# Reading a Charged, Greasy Helix Face: A Nanobody Meets NanR

Begin with a histidine. It sits on a helix of the target with lysines on either side, able to stack against a ring or share a hydrogen bond. What should a binder place over it?

The target is NanR, a bacterial transcriptional regulator, and the binder is a nanobody. The structures are computed, and every effect on binding described here comes from a structure prediction model, not from a laboratory test.

Target sequence: MTIKKNLDIIVYEKIKDSLINGEYLPGVKISLDELAEKYGVSRTPVIQATKLLANERILDVKCNGSISVPQYNDKQIRDICTARMLVERFAVMEICDRKDREAVQILKESALLAADYYQQGDYLMFCKEDLHFHKAMVSMTENECLCDIFKSIQGRLLVAMKIALCPQPRLIKSSSNEHLELCERLGKFDKAGAVSLIERHIFSLRGKILELA

Starting nanobody: QVQLQESGGGLVQAGGSLRLSCAASGRTFDLDAMGWFRQAPGKEREFVAAIDSDNGRTYDADSVKGRFAISRDNAKNTVYLQMNSLKPEDTAVYYCAAGKNPVYYNRAERYDYWGQGTQVTVSS

Predicted structure:
């Protein structure tokens, strides 16, 4: 039924927005019945939406049907950051090597929009645009394998870095400035400078997440 | 595994308006963007407009900026193209497109899924 598929996707997006808004923090258990009541739907689309989120590692769904937001330990956070470093460094280098002016313009517009959302206090849209920046950057490699690798870690990245940090505006303030600085290096095709900035950006975010632990 | 169905094309006088619709069905939650392209007889397919799923931003070709507006209804998984101040040179088959990672929104080869097209004819 096409209507049921649409409800699954709607509930999926609503749960993701609730997580980014800080309504459910890492480690928190979530009731299927509470979600169904909250969104005014039956249990079926909620079950399907939570299965999709579990496949993306945004939720933990156990055999008994219990649902929780994953909580990552320090090693798991380091593993996520290492994987990000490998993929995002390469993306930065490719933009510089190809002298891809269109890519730089697209990324700069994304960084400016994120900064505007932050100044308006729209932290949901800030976090969505901030995540888009990194996804777009990897997509500019035009390498389907790298895009698939990055997609496979995006759910964990969302939980470990965005859901945990977005309720803390002081911790996310510098991210848009770091993106703008990166775009300035990319605009000059300064490969060494751009690689240094993306590495520092990723390590800084890890430090902020560990500060919350 | 994604199917796109356009509707809303037709014949209109210059200066008139039309609204195109594109309903997406199938496994659509992976789509990062949806957009519109058009192809006039004897010409290459050209970019018209796109909307990004992550941030809701819209992108317009210079030739239609200020006259056409793309929008999305998330609940219906449908994108719309509002076409105002239509000109005879807007006459074309309009195609809906969708992609997982099309980030270069104006490049047709970056879109994975395509509709069958809907004819728009603008008479003088």

Residues are numbered sequentially along each chain. The histidine is His132, near Lys128, Glu129 and Lys135. Further along the site, Ala103, Ile106 and Met140 form a greasier patch, edged by the acids Glu102, Glu109 and Glu142. The binder's second loop (CDR2) faces the histidine, and its third (CDR3) covers the patch. The starting design is our first template.

## Asn55→Gly with Arg110→Ser

In CDR2, the binder's Asn55 hydrogen-bonds to target Glu129 and rests against it. In CDR3, Arg110 forms a salt bridge with target Glu142. What happens when both side chains are cut back?

Prediction: the pair is expected to hurt. The model settles on no reliable placement for either new residue, so there are no new contacts to read. A likely reason is that glycine and serine cannot replace the lost polar and charged groups. The template stays.

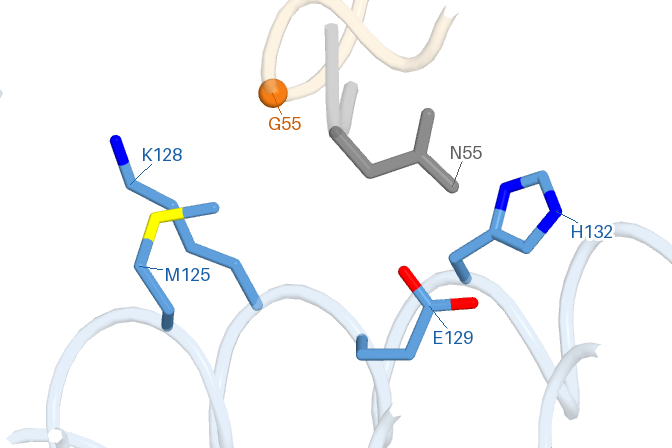
Binder mutation Asn55→Gly, with the old side chain in gray, the new one in orange, and target residues Met125, Lys128, Glu129 and His132 in blue. In every panel, a dashed line is a polar contact in that particular model; the text goes by what most predictions agree on, which may be fewer bonds.

## Asp52→Tyr with Arg110→Lys

Asp52, in CDR2, only grazes target His132, while Arg110 still holds Glu142. Does a ring at 52, with a different positive charge at 110, suit this surface?

Prediction: this round is expected to help, and the double mutant becomes the template. Tyr52 now stacks on His132, and Lys110 keeps the salt bridge to Glu142. The gain probably owes something to the new aromatic contact, though the mutations are not tested apart. It comes even as Arg57 loses its salt bridge to Glu109.

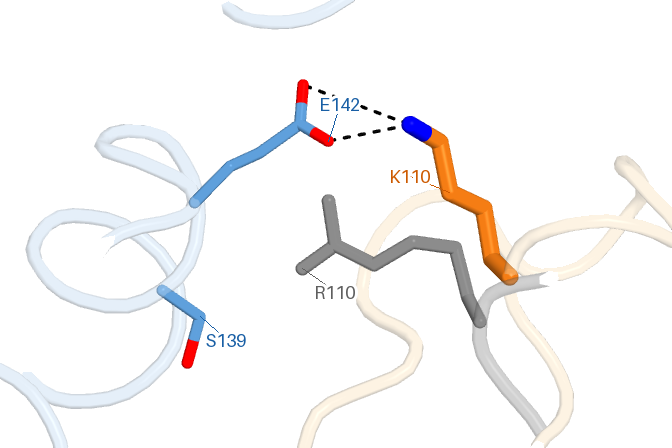
Binder mutation Arg110→Lys, near target residues Ser139 and Glu142.

## Asp54→Pro with Tyr104→Trp

Asp54 hydrogen-bonds to target His132 and lies against it. In CDR3, Tyr104 hydrogen-bonds to target Asp100 and covers Glu102, Ala103, Ile106, Met140 and Glu142. Can proline and a larger ring do these jobs?

Prediction: the combination is expected to hurt, so the template is unchanged. Pro54 merely brushes Lys128. Trp104 still covers most of the patch but loses the hydrogen bond to Asp100. Proline's lack of a charged side chain may be part of the cost, but the two effects cannot be separated.

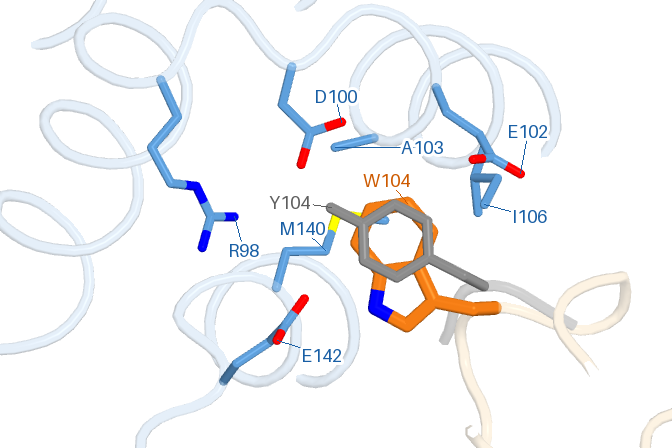
Binder mutation Tyr104→Trp, near target residues Arg98, Asp100, Glu102, Ala103, Ile106, Met140 and Glu142.

## Val103→Ala

Val103, in CDR3, nestles against target Ala136, Ser139 and Met140. Is there anything to gain from a smaller side chain?

Prediction: alanine is expected to help, and it joins the template. Ala103 keeps Ser139 and Met140 but gives up Ala136. Since this mutation stands alone, the gain is its own; perhaps the smaller group simply fits this spot better.

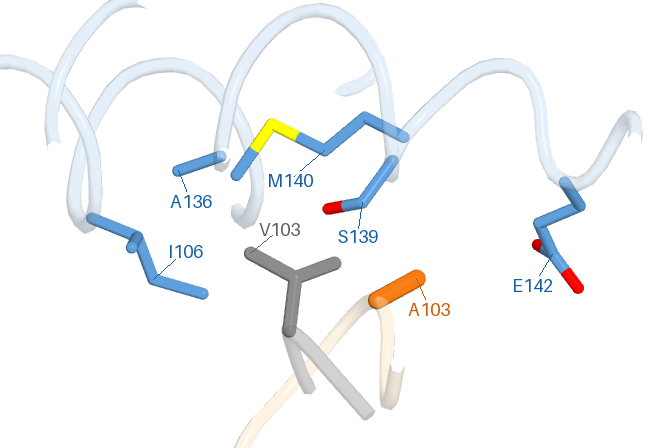
Binder mutation Val103→Ala, near target residues Ile106, Ala136, Ser139, Met140 and Glu142.

## Ala33→Gly with Asn55→Asp

Ala33, in the first loop (CDR1), has no steady contact with the target. Asn55 now leans on target Lys128 and His132 and hydrogen-bonds to Glu129. What might a negative charge do at 55?

Prediction: together these are expected to help, and both carry forward. Asp55 takes up a hydrogen bond to His132 and a salt bridge to Lys135. Opposite charges offer a plausible reason, although the contribution of Gly33, which still touches nothing steadily, remains unknown.

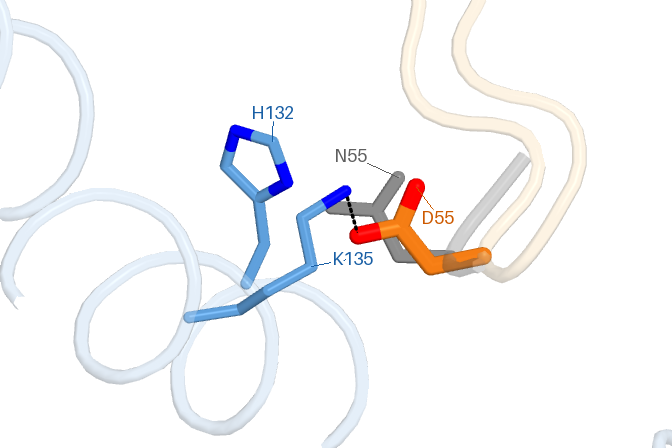
Binder mutation Asn55→Asp, with the old binder laid onto the new pose, near target residues His132 and Lys135.

## Tyr52→Leu with Ser53→Thr

Tyr52 now sits loosely near target His132 and Lys135, and its neighbor Ser53 lightly touches Glu13. Would a greasy side chain without a ring serve at 52?

Prediction: the pair is expected to hurt badly, and the template holds. Leu52 stays only loosely near His132, Thr53 has no steady contact, and Asp55 loses its hold on His132. Losing the aromatic ring may matter, but Thr53 could share the blame.

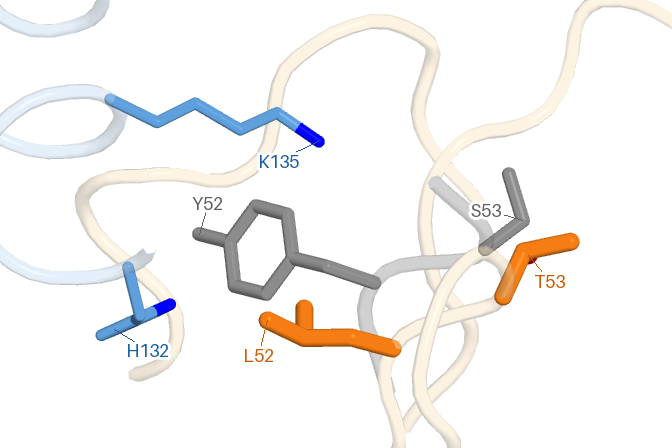
Binder mutations Tyr52→Leu and Ser53→Thr, near target residues His132 and Lys135.

## Asp54→Tyr with Tyr104→Met

Asp54 now forms a salt bridge with target Lys135. Tyr104 hydrogen-bonds to Asp100 and covers the patch from Glu102 to Glu142. Can a ring replace the acid while a flexible, greasy chain replaces the ring?

Prediction: a large loss; the swap is expected to hurt, and the template survives. Neither new residue is placed reliably. Tyrosine at 54 lacks the acid's charge and methionine at 104 lacks a hydroxyl, a reasonable but untested explanation.

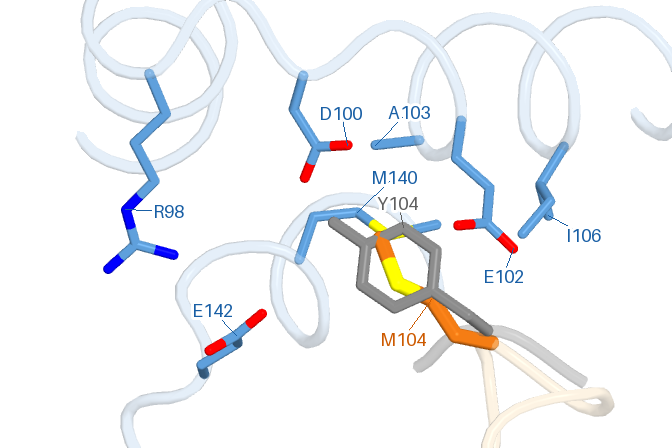
Binder mutation Tyr104→Met, near target residues Arg98, Asp100, Glu102, Ala103, Ile106, Met140 and Glu142.

## Asp55→Asn with Ala103→Val

This round returns two positions to their starting residues. Asp55 pairs with target Lys135 and hydrogen-bonds to His132; Ala103 touches Ser139 and Met140. Do the older choices suit the newer template?

Prediction: going back is expected to hurt, so Asp55 and Ala103 remain. Asn55 shifts its hydrogen bond to Glu129, and Val103 regains Ala136. The missing charge at 55 is one likely factor, with the bulkier valine another candidate.

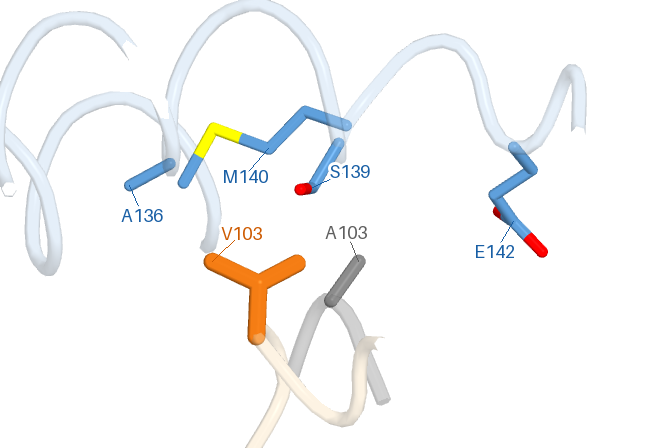
Binder mutation Ala103→Val, near target residues Ala136, Ser139, Met140 and Glu142.

## Asn106→Arg

Asn106, in CDR3, lies loosely near target Glu102. With acids close by, what does a positive charge bring?

Prediction: arginine, tested alone, is expected to hurt, and the template keeps asparagine. Arg106 comes loosely near Glu102 and Glu109 without a recorded salt bridge. Tyr104 gains hydrogen bonds, while Asp55 loses its contacts with His132. These mixed changes do not clearly explain the result.

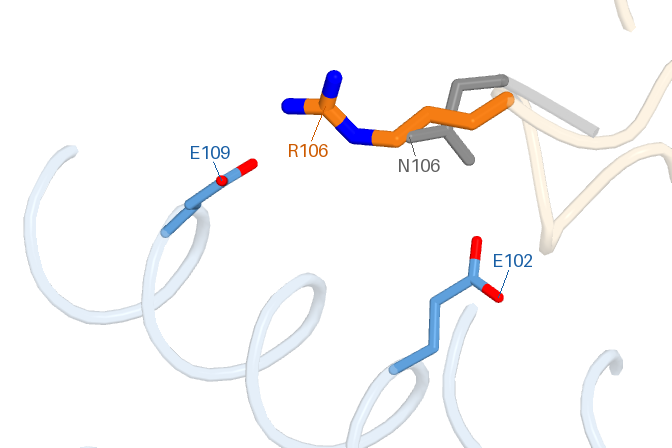
Binder mutation Asn106→Arg, near target residues Glu102 and Glu109.

## Asp55→Gln with Tyr104→Asp

Asp55 still engages target His132 and Lys135, and Tyr104 still covers the greasy patch and bonds to Asp100. What if 55 loses its charge and 104 gains one?

Prediction: this pair is expected to hurt severely, leaving the template in place. Neither replacement has a dependable pose. An acid at 104 would sit in a region holding Asp100, Glu102 and Glu142, so repulsion is a fair inference.

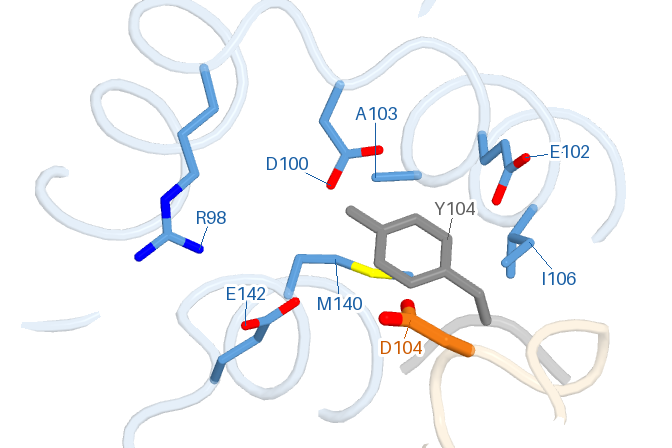
Binder mutation Tyr104→Asp, near target residues Arg98, Asp100, Glu102, Ala103, Ile106, Met140 and Glu142.

## Tyr59→Ser with Tyr104→His

Tyr59, in CDR2, hydrogen-bonds to target His132, while Tyr104 keeps its broad contact with the patch. Are a small hydroxyl and a different ring enough?

Prediction: far from neutral, the change is expected to hurt a great deal, and the template stands. Again the model gives no trustworthy position for either residue. Both replacements are smaller than tyrosine, so lost reach or coverage is possible, but the blame cannot be divided.

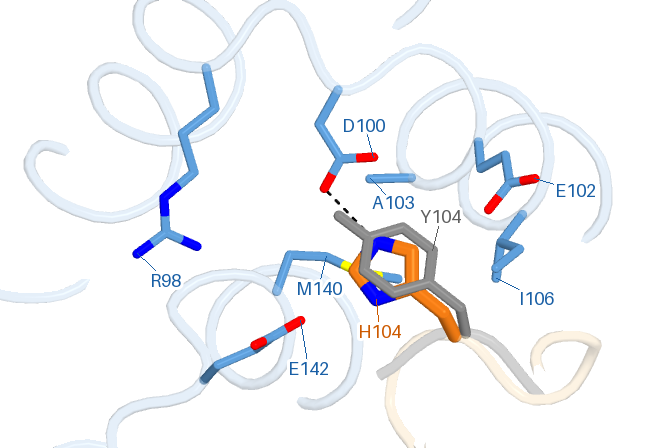
Binder mutation Tyr104→His, near target residues Arg98, Asp100, Glu102, Ala103, Ile106, Met140 and Glu142.

## Ser53→Trp with Asp55→Gln

Ser53 only skims target Glu13, and Asp55 pairs with Lys135 and bonds to His132. How does the site take a large ring beside an uncharged 55?

Prediction: the mutations are expected neither to help nor to hurt noticeably, and the template is kept. Trp53 finds no steady contact; Gln55 moves to Lys128 and Leu131. Asp54 also loses its salt bridge to Lys135. The contacts do not explain why the balance comes out level.

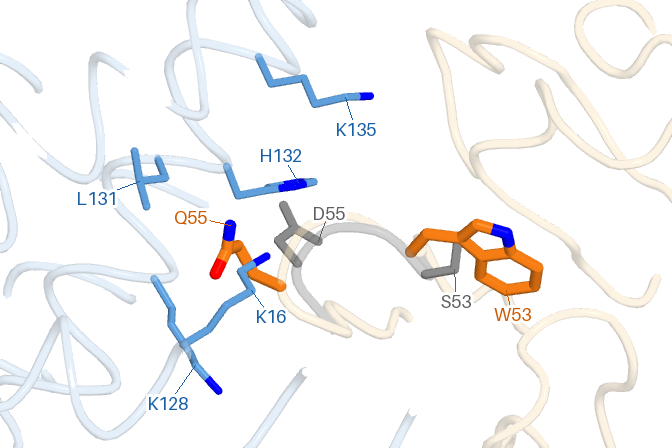
Binder mutations Asp55→Gln and Ser53→Trp, near target residues Lys16, Lys128, Leu131, His132 and Lys135.

## Tyr59→Lys with Lys100→Pro

Tyr59 hydrogen-bonds to target His132. In CDR3, Lys100 forms salt bridges with target Glu144 and Asp148. What follows if the positive charge leaves 100 and one appears at 59?

Prediction: the double change is expected to hurt heavily, and it is set aside. No reliable pose emerges for either residue. Proline cannot supply the charge that lysine offers those acids, which may explain part of the loss.

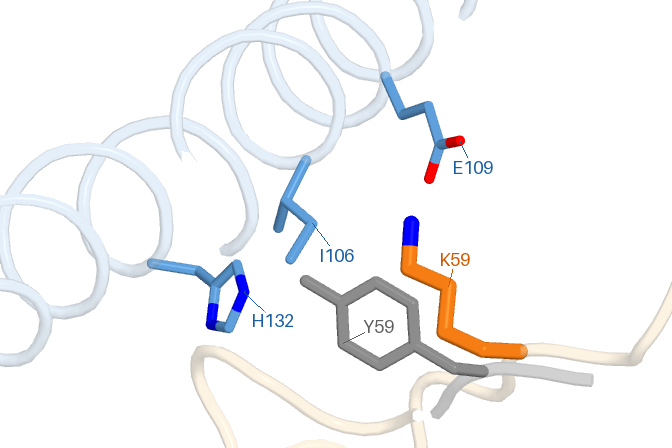
Binder mutation Tyr59→Lys, near target residues Ile106, Glu109 and His132.

## Tyr59→Trp

Here Tyr59, with its hydrogen bond to target His132, changes alone. Does another large aromatic residue suffice?

Prediction: even this swap is expected to hurt strongly, so tyrosine stays in the template. Trp59 rests on His132 but lacks the hydrogen bond, and Asp55 loses its salt bridge to Lys135. Tyrosine's hydroxyl, absent from tryptophan, is a likely part of the difference.

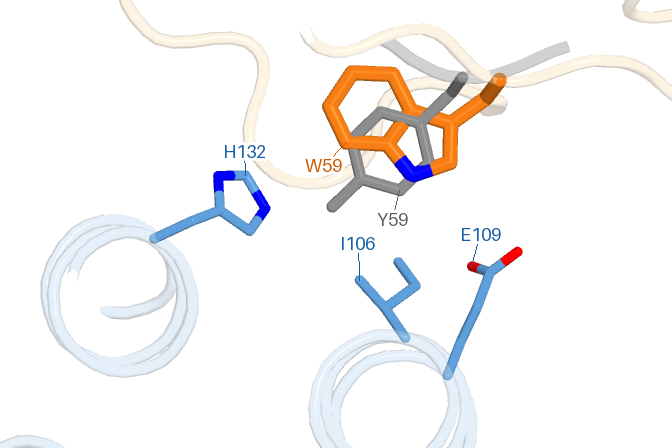
Binder mutation Tyr59→Trp, near target residues Ile106, Glu109 and His132.

## Ser53→Leu with Pro102→Leu

Ser53 lightly touches target Glu13, and Pro102, in CDR3, has no steady contact. Can two greasy side chains at the margins matter?

Prediction: yes, the pair is expected to help, and it enters the template. Neither leucine touches the target steadily. Elsewhere, Asn101 gains a hydrogen bond to the backbone of Ser139 and Tyr104 gains one to Arg98, while Asp55 loses its salt bridge to Lys135. Why the leucines should cause this is not evident from the contacts.

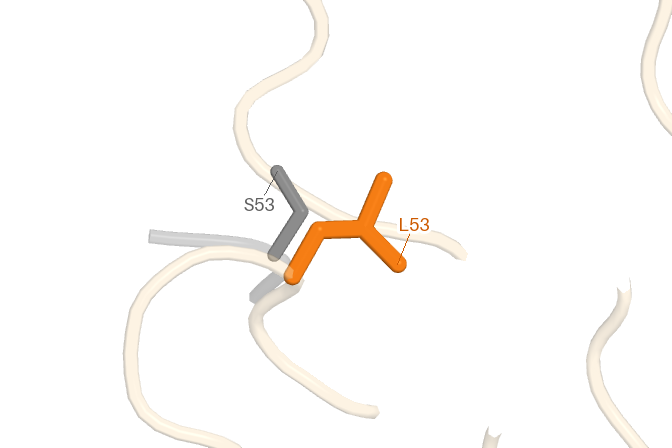
Binder mutation Ser53→Leu, with no target residue close enough to be drawn.

## The final design

The last template is the best overall, and it is predicted to be far better than the starting design.

Final nanobody: QVQLQESGGGLVQAGGSLRLSCAASGRTFDLDGMGWFRQAPGKEREFVAAIYLDDGRTYDADSVKGRFAISRDNAKNTVYLQMNSLKPEDTAVYYCAAGKNLAYYNRAEKYDYWGQGTQVTVSS

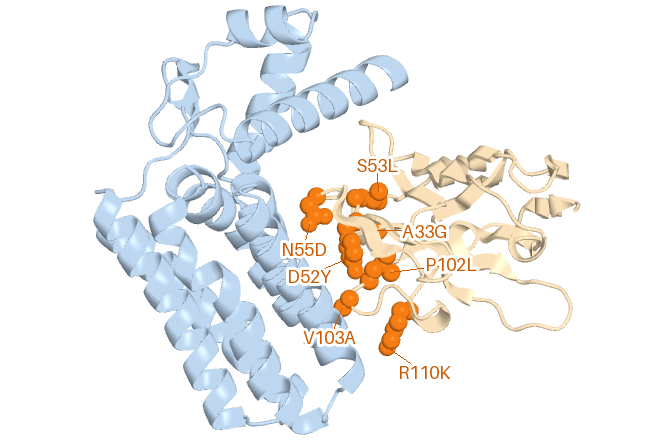
The whole final complex, with the target in pale blue, the binder in pale orange, and side chains that differ from the start as orange spheres.

## What this target wants from a binder

Around target His132 and Lys135, the predictions favor rings and acids working together. Tyr59 is the clearest case: tryptophan alone costs heavily, and serine and lysine fail in company. Tyr52 looks useful, since its arrival accompanies a gain and leucine a large loss, both in paired rounds. Asp54 bridges Lys135 in the final model, and neither proline nor tyrosine replaces it successfully, though position 104 changes each time. At 55, aspartate is favored over asparagine, but less firmly: glutamine comes out level in one pair, and the final model lacks the salt bridge from Asp55 to Lys135.

Over the greasy patch, Tyr104 is the residue to keep. Tryptophan, methionine, aspartate and histidine all accompany losses, always with a second mutation. Beside it, small Ala103 is favored over valine, most clearly when tested alone. Near Glu142, a positive side chain at 110 is the sensible choice, and lysine serves well.

What is best avoided? The predictions warn against assuming that any positive charge near an acid will help, as Asn106→Arg shows. They also leave room for surprises: leucines at 53 and 102 accompany a gain without touching the target, a reason to test such positions and not to claim a mechanism.